# Nanobody substitutions at an amidohydrolase interface

The starting design is a 122-residue nanobody modelled against a sequence from a Roseobacteraceae N-carbamoyl-L-amino acid amidohydrolase, possibly a single domain. All structures and binding outcomes here are computed, not measured.

Target: MADSPYLIDDARLGDVIAAIQAMSIYKFYKLDFAGWSDRISGDPGKCEHWKQVFVEHPEFFRLDSAREKASLVARRQHPKNYNVDARKQIETNEFRSMDDSQKARISRSPLSHGEMASLIQTAVELHSRAMDHAKDRRWWLPVLTAFIGAASGIAGTLLGALLT

Starting nanobody: QVQLVESGGGSAQPGGSLRLSCAVSGSLFGLDYMGWFRQAPGKQRELVARIDVGDGSTNYADSVKGRFTISRDNGWNTVYLQSNSLKPEDSAVYYCNVIIDPFFGQDDQNYWGQGTQVTVSS

Here is the predicted structure of the unmutated complex.
């Protein structure tokens, strides 16, 4: 019987929370797997571990279409107008006047503490529901949510949560 | 809003060379990657070479490593594929691709050229 990704590894909820925290507040909204491994754990050598975490939790994380970098789904809703050096949002006219090296320093603004807390609360709830599902033998909701999340992100997770 | 026009395709003998070019126009706001894909008849489109615009790193298919070189001009208006030591199995339609990380929206945007035929005689 296949278990939720939250239940196979005792450390998994902690890893998801740590990734949410780092990916919410870091100046760049997306990095390659070595970059996130370094920012989350201080060790850029755990690329395969973090790639696995991101792929198994599509409700929070998304790979780019090249499948080389990852980001928070929620942070991708912020406009790409955040100057990482000035630590502020810029106007479209200012962006248009930048050269290519300056444009490479424009990202999506970090999540607010409230936005980050909401994502962490969702991860805790999903873990709690996975534990309750294992007791109730109604484990199929996390599996369904994972398939929906791979295609559409957080919408599938919210549907799964609403059904319980 | 992004337009891609490939050129430089044609016929070659085994061991020969071709240089493919892709002229890129339109709004390049959010340009993440530029690259080349190919598709032989009856096969899926496959990556040949790609450049990460942010750090300049390159990614090549194993089948072309050491033979093909991807490059670009300084303004990212043209991307090139220098295709050396051509083999009959390199025969395919070659497509230029750009990936845009848009100002708004959650998904990357992929843009494709119309393709240019490369034929290596057996």

Numbering is sequential along each chain, without an antibody scheme. The binder sits mainly against target loops. Its CDR3 reaches a basic patch that includes the target's Lys30, Arg76, Lys80 and Arg108, while CDR1 and CDR2 meet the loop running from Asp64 to Lys69.

## Tyrosine 33 to isoleucine

Changing tyrosine 33 in CDR1 to isoleucine makes the modelled interaction much weaker. The tyrosine hydrogen-bonds to the target's Asp64 and rests against Asp64 and Ala66. Isoleucine has neither the ring nor the hydroxyl, and the variant yields no reliable pose.

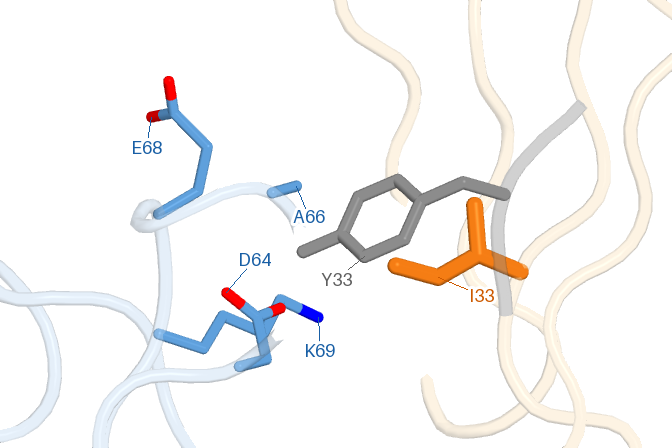
Binder tyrosine 33 (gray) to isoleucine (orange), with target Asp64, Ala66, Glu68 and Lys69 (blue). Only one of the repeated predictions is pictured each time, with dashes for its possible hydrogen bonds; the discussion ignores those that don't recur across predictions.

## Tyrosine 33 to lysine

With lysine at position 33, computed binding falls sharply. Lysine could in principle pair with the target's Asp64, but the complex cannot be placed with confidence. Positive charge appears to be no substitute for the tyrosine's shape.

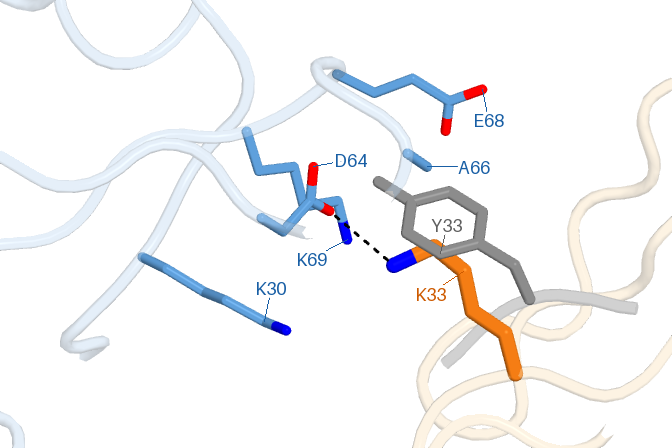
Tyrosine 33 to lysine, with target Lys30, Asp64, Ala66, Glu68 and Lys69.

## Leucine 28 to phenylalanine

Replacing leucine 28 in CDR1 with phenylalanine improves predicted binding, and this variant becomes the running best. Neither side chain touches the target consistently, so the contacts do not explain the gain.

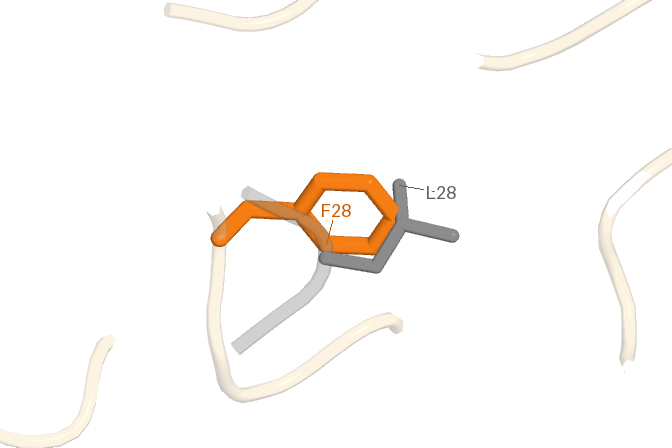
Leucine 28 to phenylalanine, with the old binder overlaid on the new pose and no target residue close enough to draw.

## Asparagine 110 to valine

The substitution of asparagine 110 in CDR3 to valine comes out ahead in the prediction and joins Phe28 in the running best. The asparagine hydrogen-bonds to the target's Ser65, which valine only grazes. That bond seems dispensable, and valine's preference for extended backbones may steady the base of the loop.

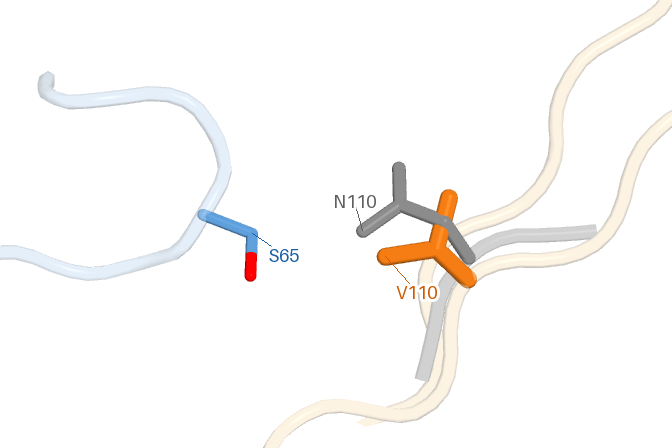
Asparagine 110 to valine, with target Ser65.

## Aspartate 101 to serine

Serine in place of aspartate 101 in CDR3 greatly reduces predicted binding and leaves the pose uncertain. The aspartate hydrogen-bonds to the target's Tyr29 and forms salt bridges with Lys30, Lys80 and Arg108. A neutral serine probably cannot hold this positive cluster.

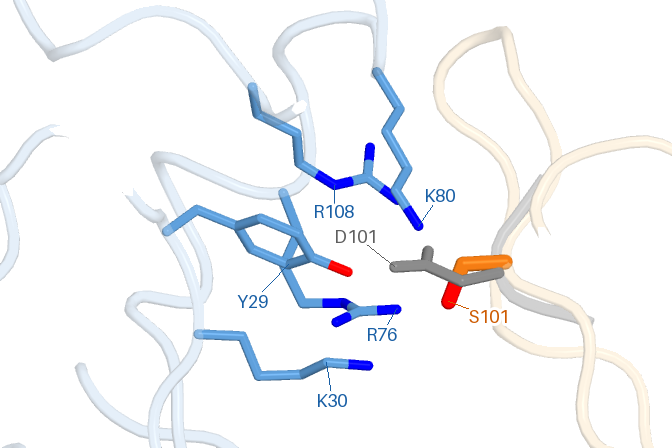
Aspartate 101 to serine, with target Tyr29, Lys30, Arg76, Lys80 and Arg108.

## Isoleucine 99 to asparagine

When isoleucine 99 in CDR3 becomes asparagine, the modelled interaction gets far weaker. Packing against the target's Ser65 and Ala66 gives way to a hydrogen bond with Ser65. Binder Arg72 gains a salt bridge to target Asp100, but binder Phe103 loses target Asn81 and Thr92, and Gly105 loses its bond to target Arg108. The nonpolar side chain may help position the whole loop.

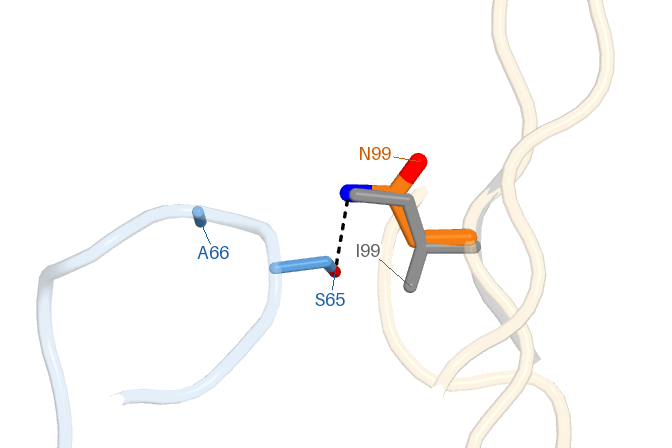
Isoleucine 99 to asparagine, with target Ser65 and Ala66.

## Tyrosine 33 to asparagine

Changing tyrosine 33 to asparagine puts the variant far behind in the prediction. Although asparagine can donate hydrogen bonds, it makes no lasting contact with the target, probably because it is too short to meet Asp64 and Ala66 as tyrosine does.

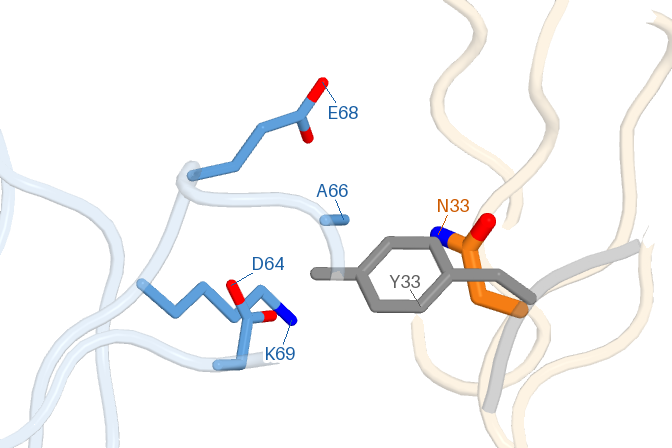
Tyrosine 33 to asparagine, with target Asp64, Ala66, Glu68 and Lys69.

## Tyrosine 33 to valine

Valine at position 33 lowers computed binding steeply, and no dependable pose emerges. Nonpolar, charged and polar replacements all lose the tyrosine's contacts, suggesting that the target's Asp64 and Ala66 favor a broad ring and a hydrogen-bond donor together.

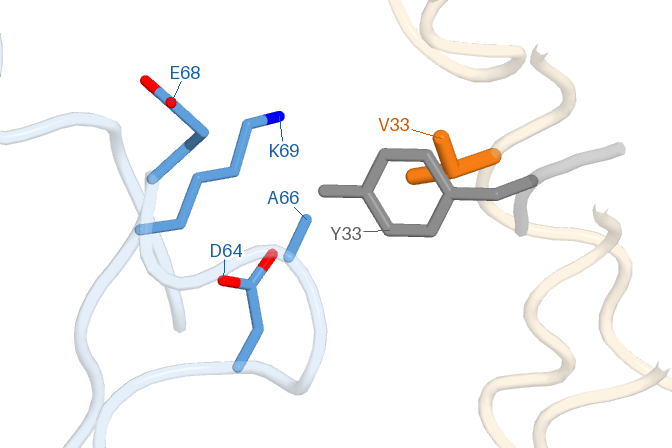
Tyrosine 33 to valine, with target Asp64, Ala66, Glu68 and Lys69.

## Asparagine 59 to aspartate

Converting asparagine 59 in CDR2 to aspartate reduces predicted binding. A hydrogen bond to the target's Glu68 is replaced by neighboring negative charges. Their repulsion probably outweighs a new bond from binder Arg50 to the backbone of target Ala66.

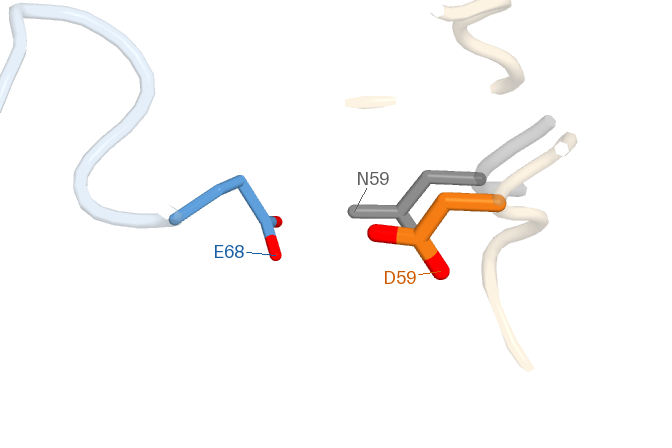
Asparagine 59 to aspartate, with target Glu68.

## Glycine 105 to arginine

With glycine 105 in CDR3 changed to arginine, computed binding goes down. The backbone hydrogen bond to the target's Arg108 survives, but nearby contacts shift. Binder Phe103 loses its backbone bond to target Lys80 and meets target Lys103 and Ile106, while binder Asp101 gains a backbone bond to Lys80. Binder Phe29 also leaves target Phe95 and Arg96. Adding a side chain appears to reshape the loop.

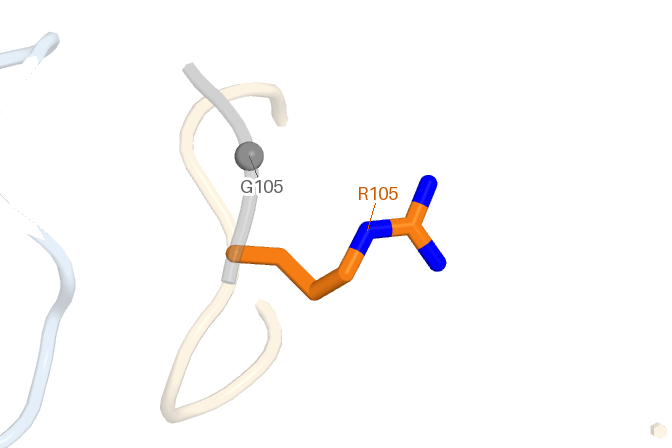
Glycine 105 to arginine, with no target residue close enough to draw.

## Aspartate 32 to asparagine

The modelled interaction gets much weaker when aspartate 32 in CDR1 becomes asparagine, and the pose is unreliable. The aspartate forms a salt bridge with the target's Lys30 but also lies near the like-charged Asp64. The attraction appears to matter more than the repulsion.

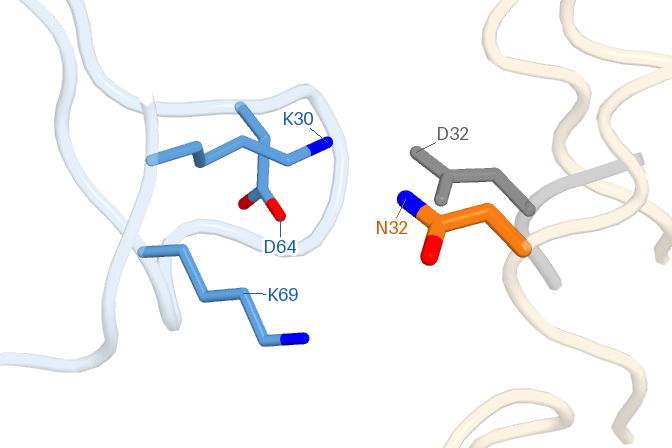
Aspartate 32 to asparagine, with target Lys30, Asp64 and Lys69.

## Phenylalanine 29 to isoleucine

Changing phenylalanine 29 in CDR1 to isoleucine raises computed binding, and the running best now carries Phe28, Ile29 and Val110. The ring lies against the target's helical Thr92, Phe95 and Arg96, whereas isoleucine keeps only Phe95. The smaller side chain may fit more easily, though the contacts alone do not account for the gain.

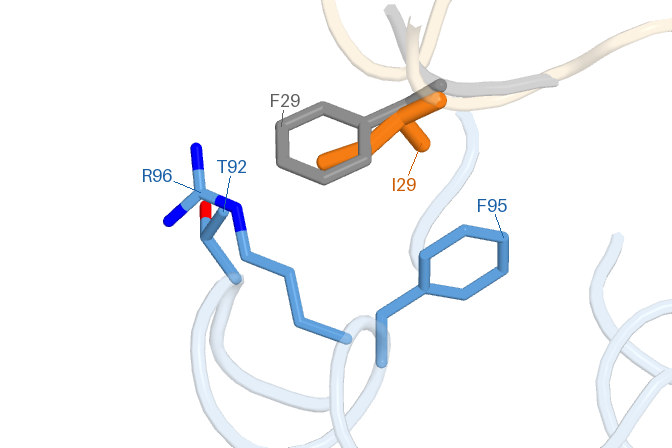
Phenylalanine 29 to isoleucine, with target Thr92, Phe95 and Arg96.

## Glycine 105 to tyrosine

Tyrosine in place of glycine 105 comes out behind in the prediction. The backbone bond to the target's Arg108 remains, and binder Asp101 and Phe103 shift much as they do with arginine. Phe103 also loses target Asn81, and binder Pro102 loses its bond to Arg108. Similar changes from such different side chains suggest that this turn needs glycine's small size or flexibility.

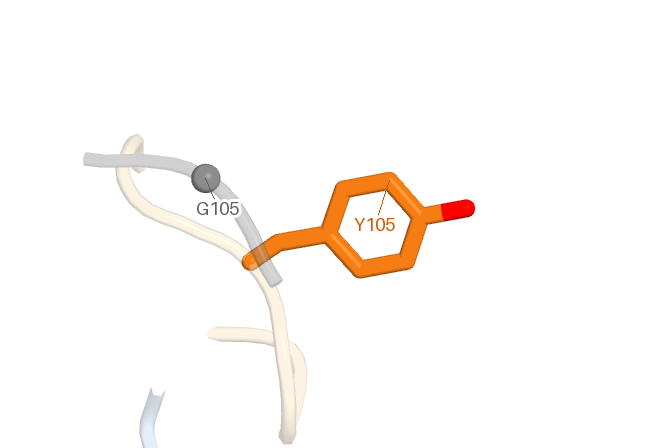
Glycine 105 to tyrosine, with no target residue close enough to draw.

## Proline 102 to glutamate

Replacing proline 102 in CDR3 with glutamate greatly reduces predicted binding. The proline's backbone hydrogen-bonds to the target's Arg108, whereas glutamate, despite its complementary charge, only brushes Lys80 and Arg108. Binder Asp101 and Gln106 also lose packing against target Lys80 and Arg76, respectively. Proline's rigidity probably keeps its neighbors in place.

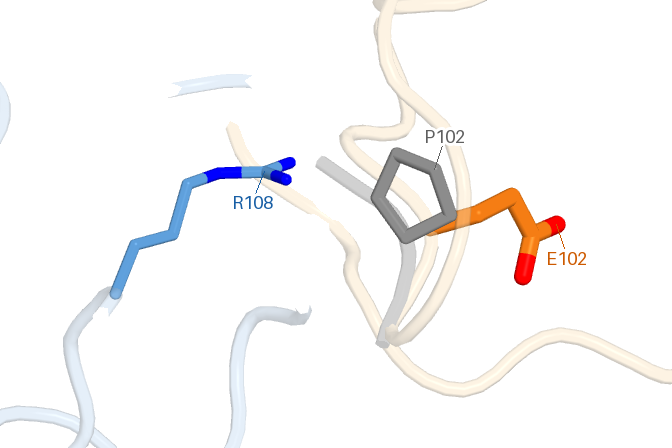
Proline 102 to glutamate, with target Arg108.

## Phenylalanine 103 to aspartate

Computed binding drops heavily when phenylalanine 103 in CDR3 becomes aspartate, and the complex has no well-defined pose. The phenylalanine shares a backbone hydrogen bond with the target's Lys80 and nestles among Lys80, Asn81, Thr92 and Phe95. A small charged group probably cannot fill this partly nonpolar site.

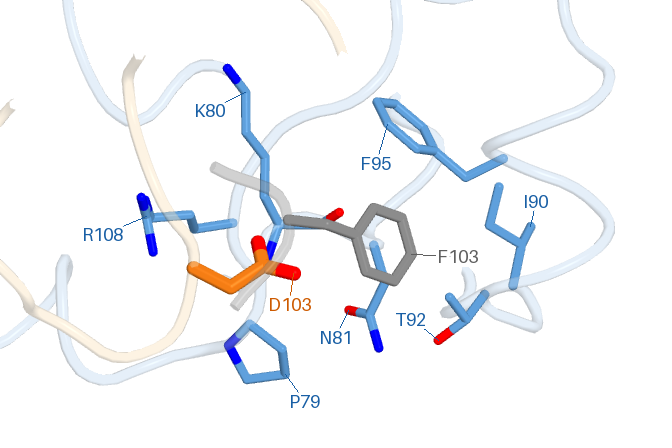
Phenylalanine 103 to aspartate, with target Pro79, Lys80, Asn81, Ile90, Thr92, Phe95 and Arg108.

## The final design and what the target favors

The best design combines leucine 28 to phenylalanine, phenylalanine 29 to isoleucine and asparagine 110 to valine. Its predicted binding is greatly improved over the start, and its interface is modelled with confidence.

Final nanobody: QVQLVESGGGSAQPGGSLRLSCAVSGSFIGLDYMGWFRQAPGKQRELVARIDVGDGSTNYADSVKGRFTISRDNGWNTVYLQSNSLKPEDSAVYYCNVIIDPFFGQDDQVYWGQGTQVTVSS

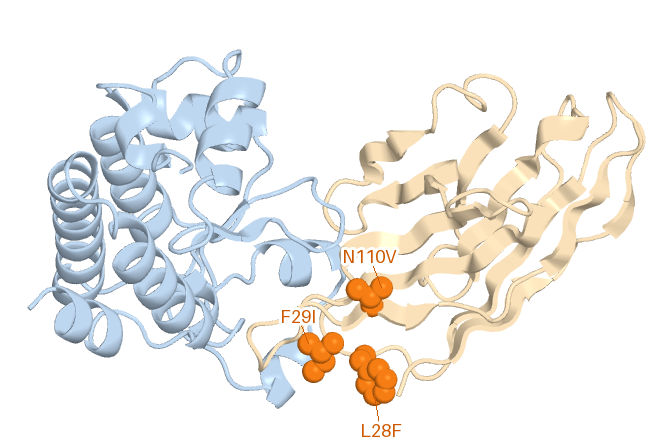
The final complex, with the target pale blue, the binder pale orange and the substituted side chains as orange spheres.

The predictions favor keeping the core of the interface intact. Binder Asp32 and Asp101 supply negative charge to the target's basic patch, Tyr33 and Ile99 cover the loop around target Ala66, and Phe103 provides a ring beside target Phe95. Pro102 and Gly105 appear to preserve the shape of CDR3. Salt bridges from binder Arg50, Asp52, Asp107 and Asp108 persist but are untested.

The modelled gains lie at the margins, with an aromatic residue at binder position 28 and branched nonpolar residues at 29 and 110. The predictions argue against neutralizing Asp32 or Asp101, replacing Tyr33 or Pro102, making positions 99 or 103 polar, adding bulk at 105, or placing negative charge at 59 beside the target's Glu68.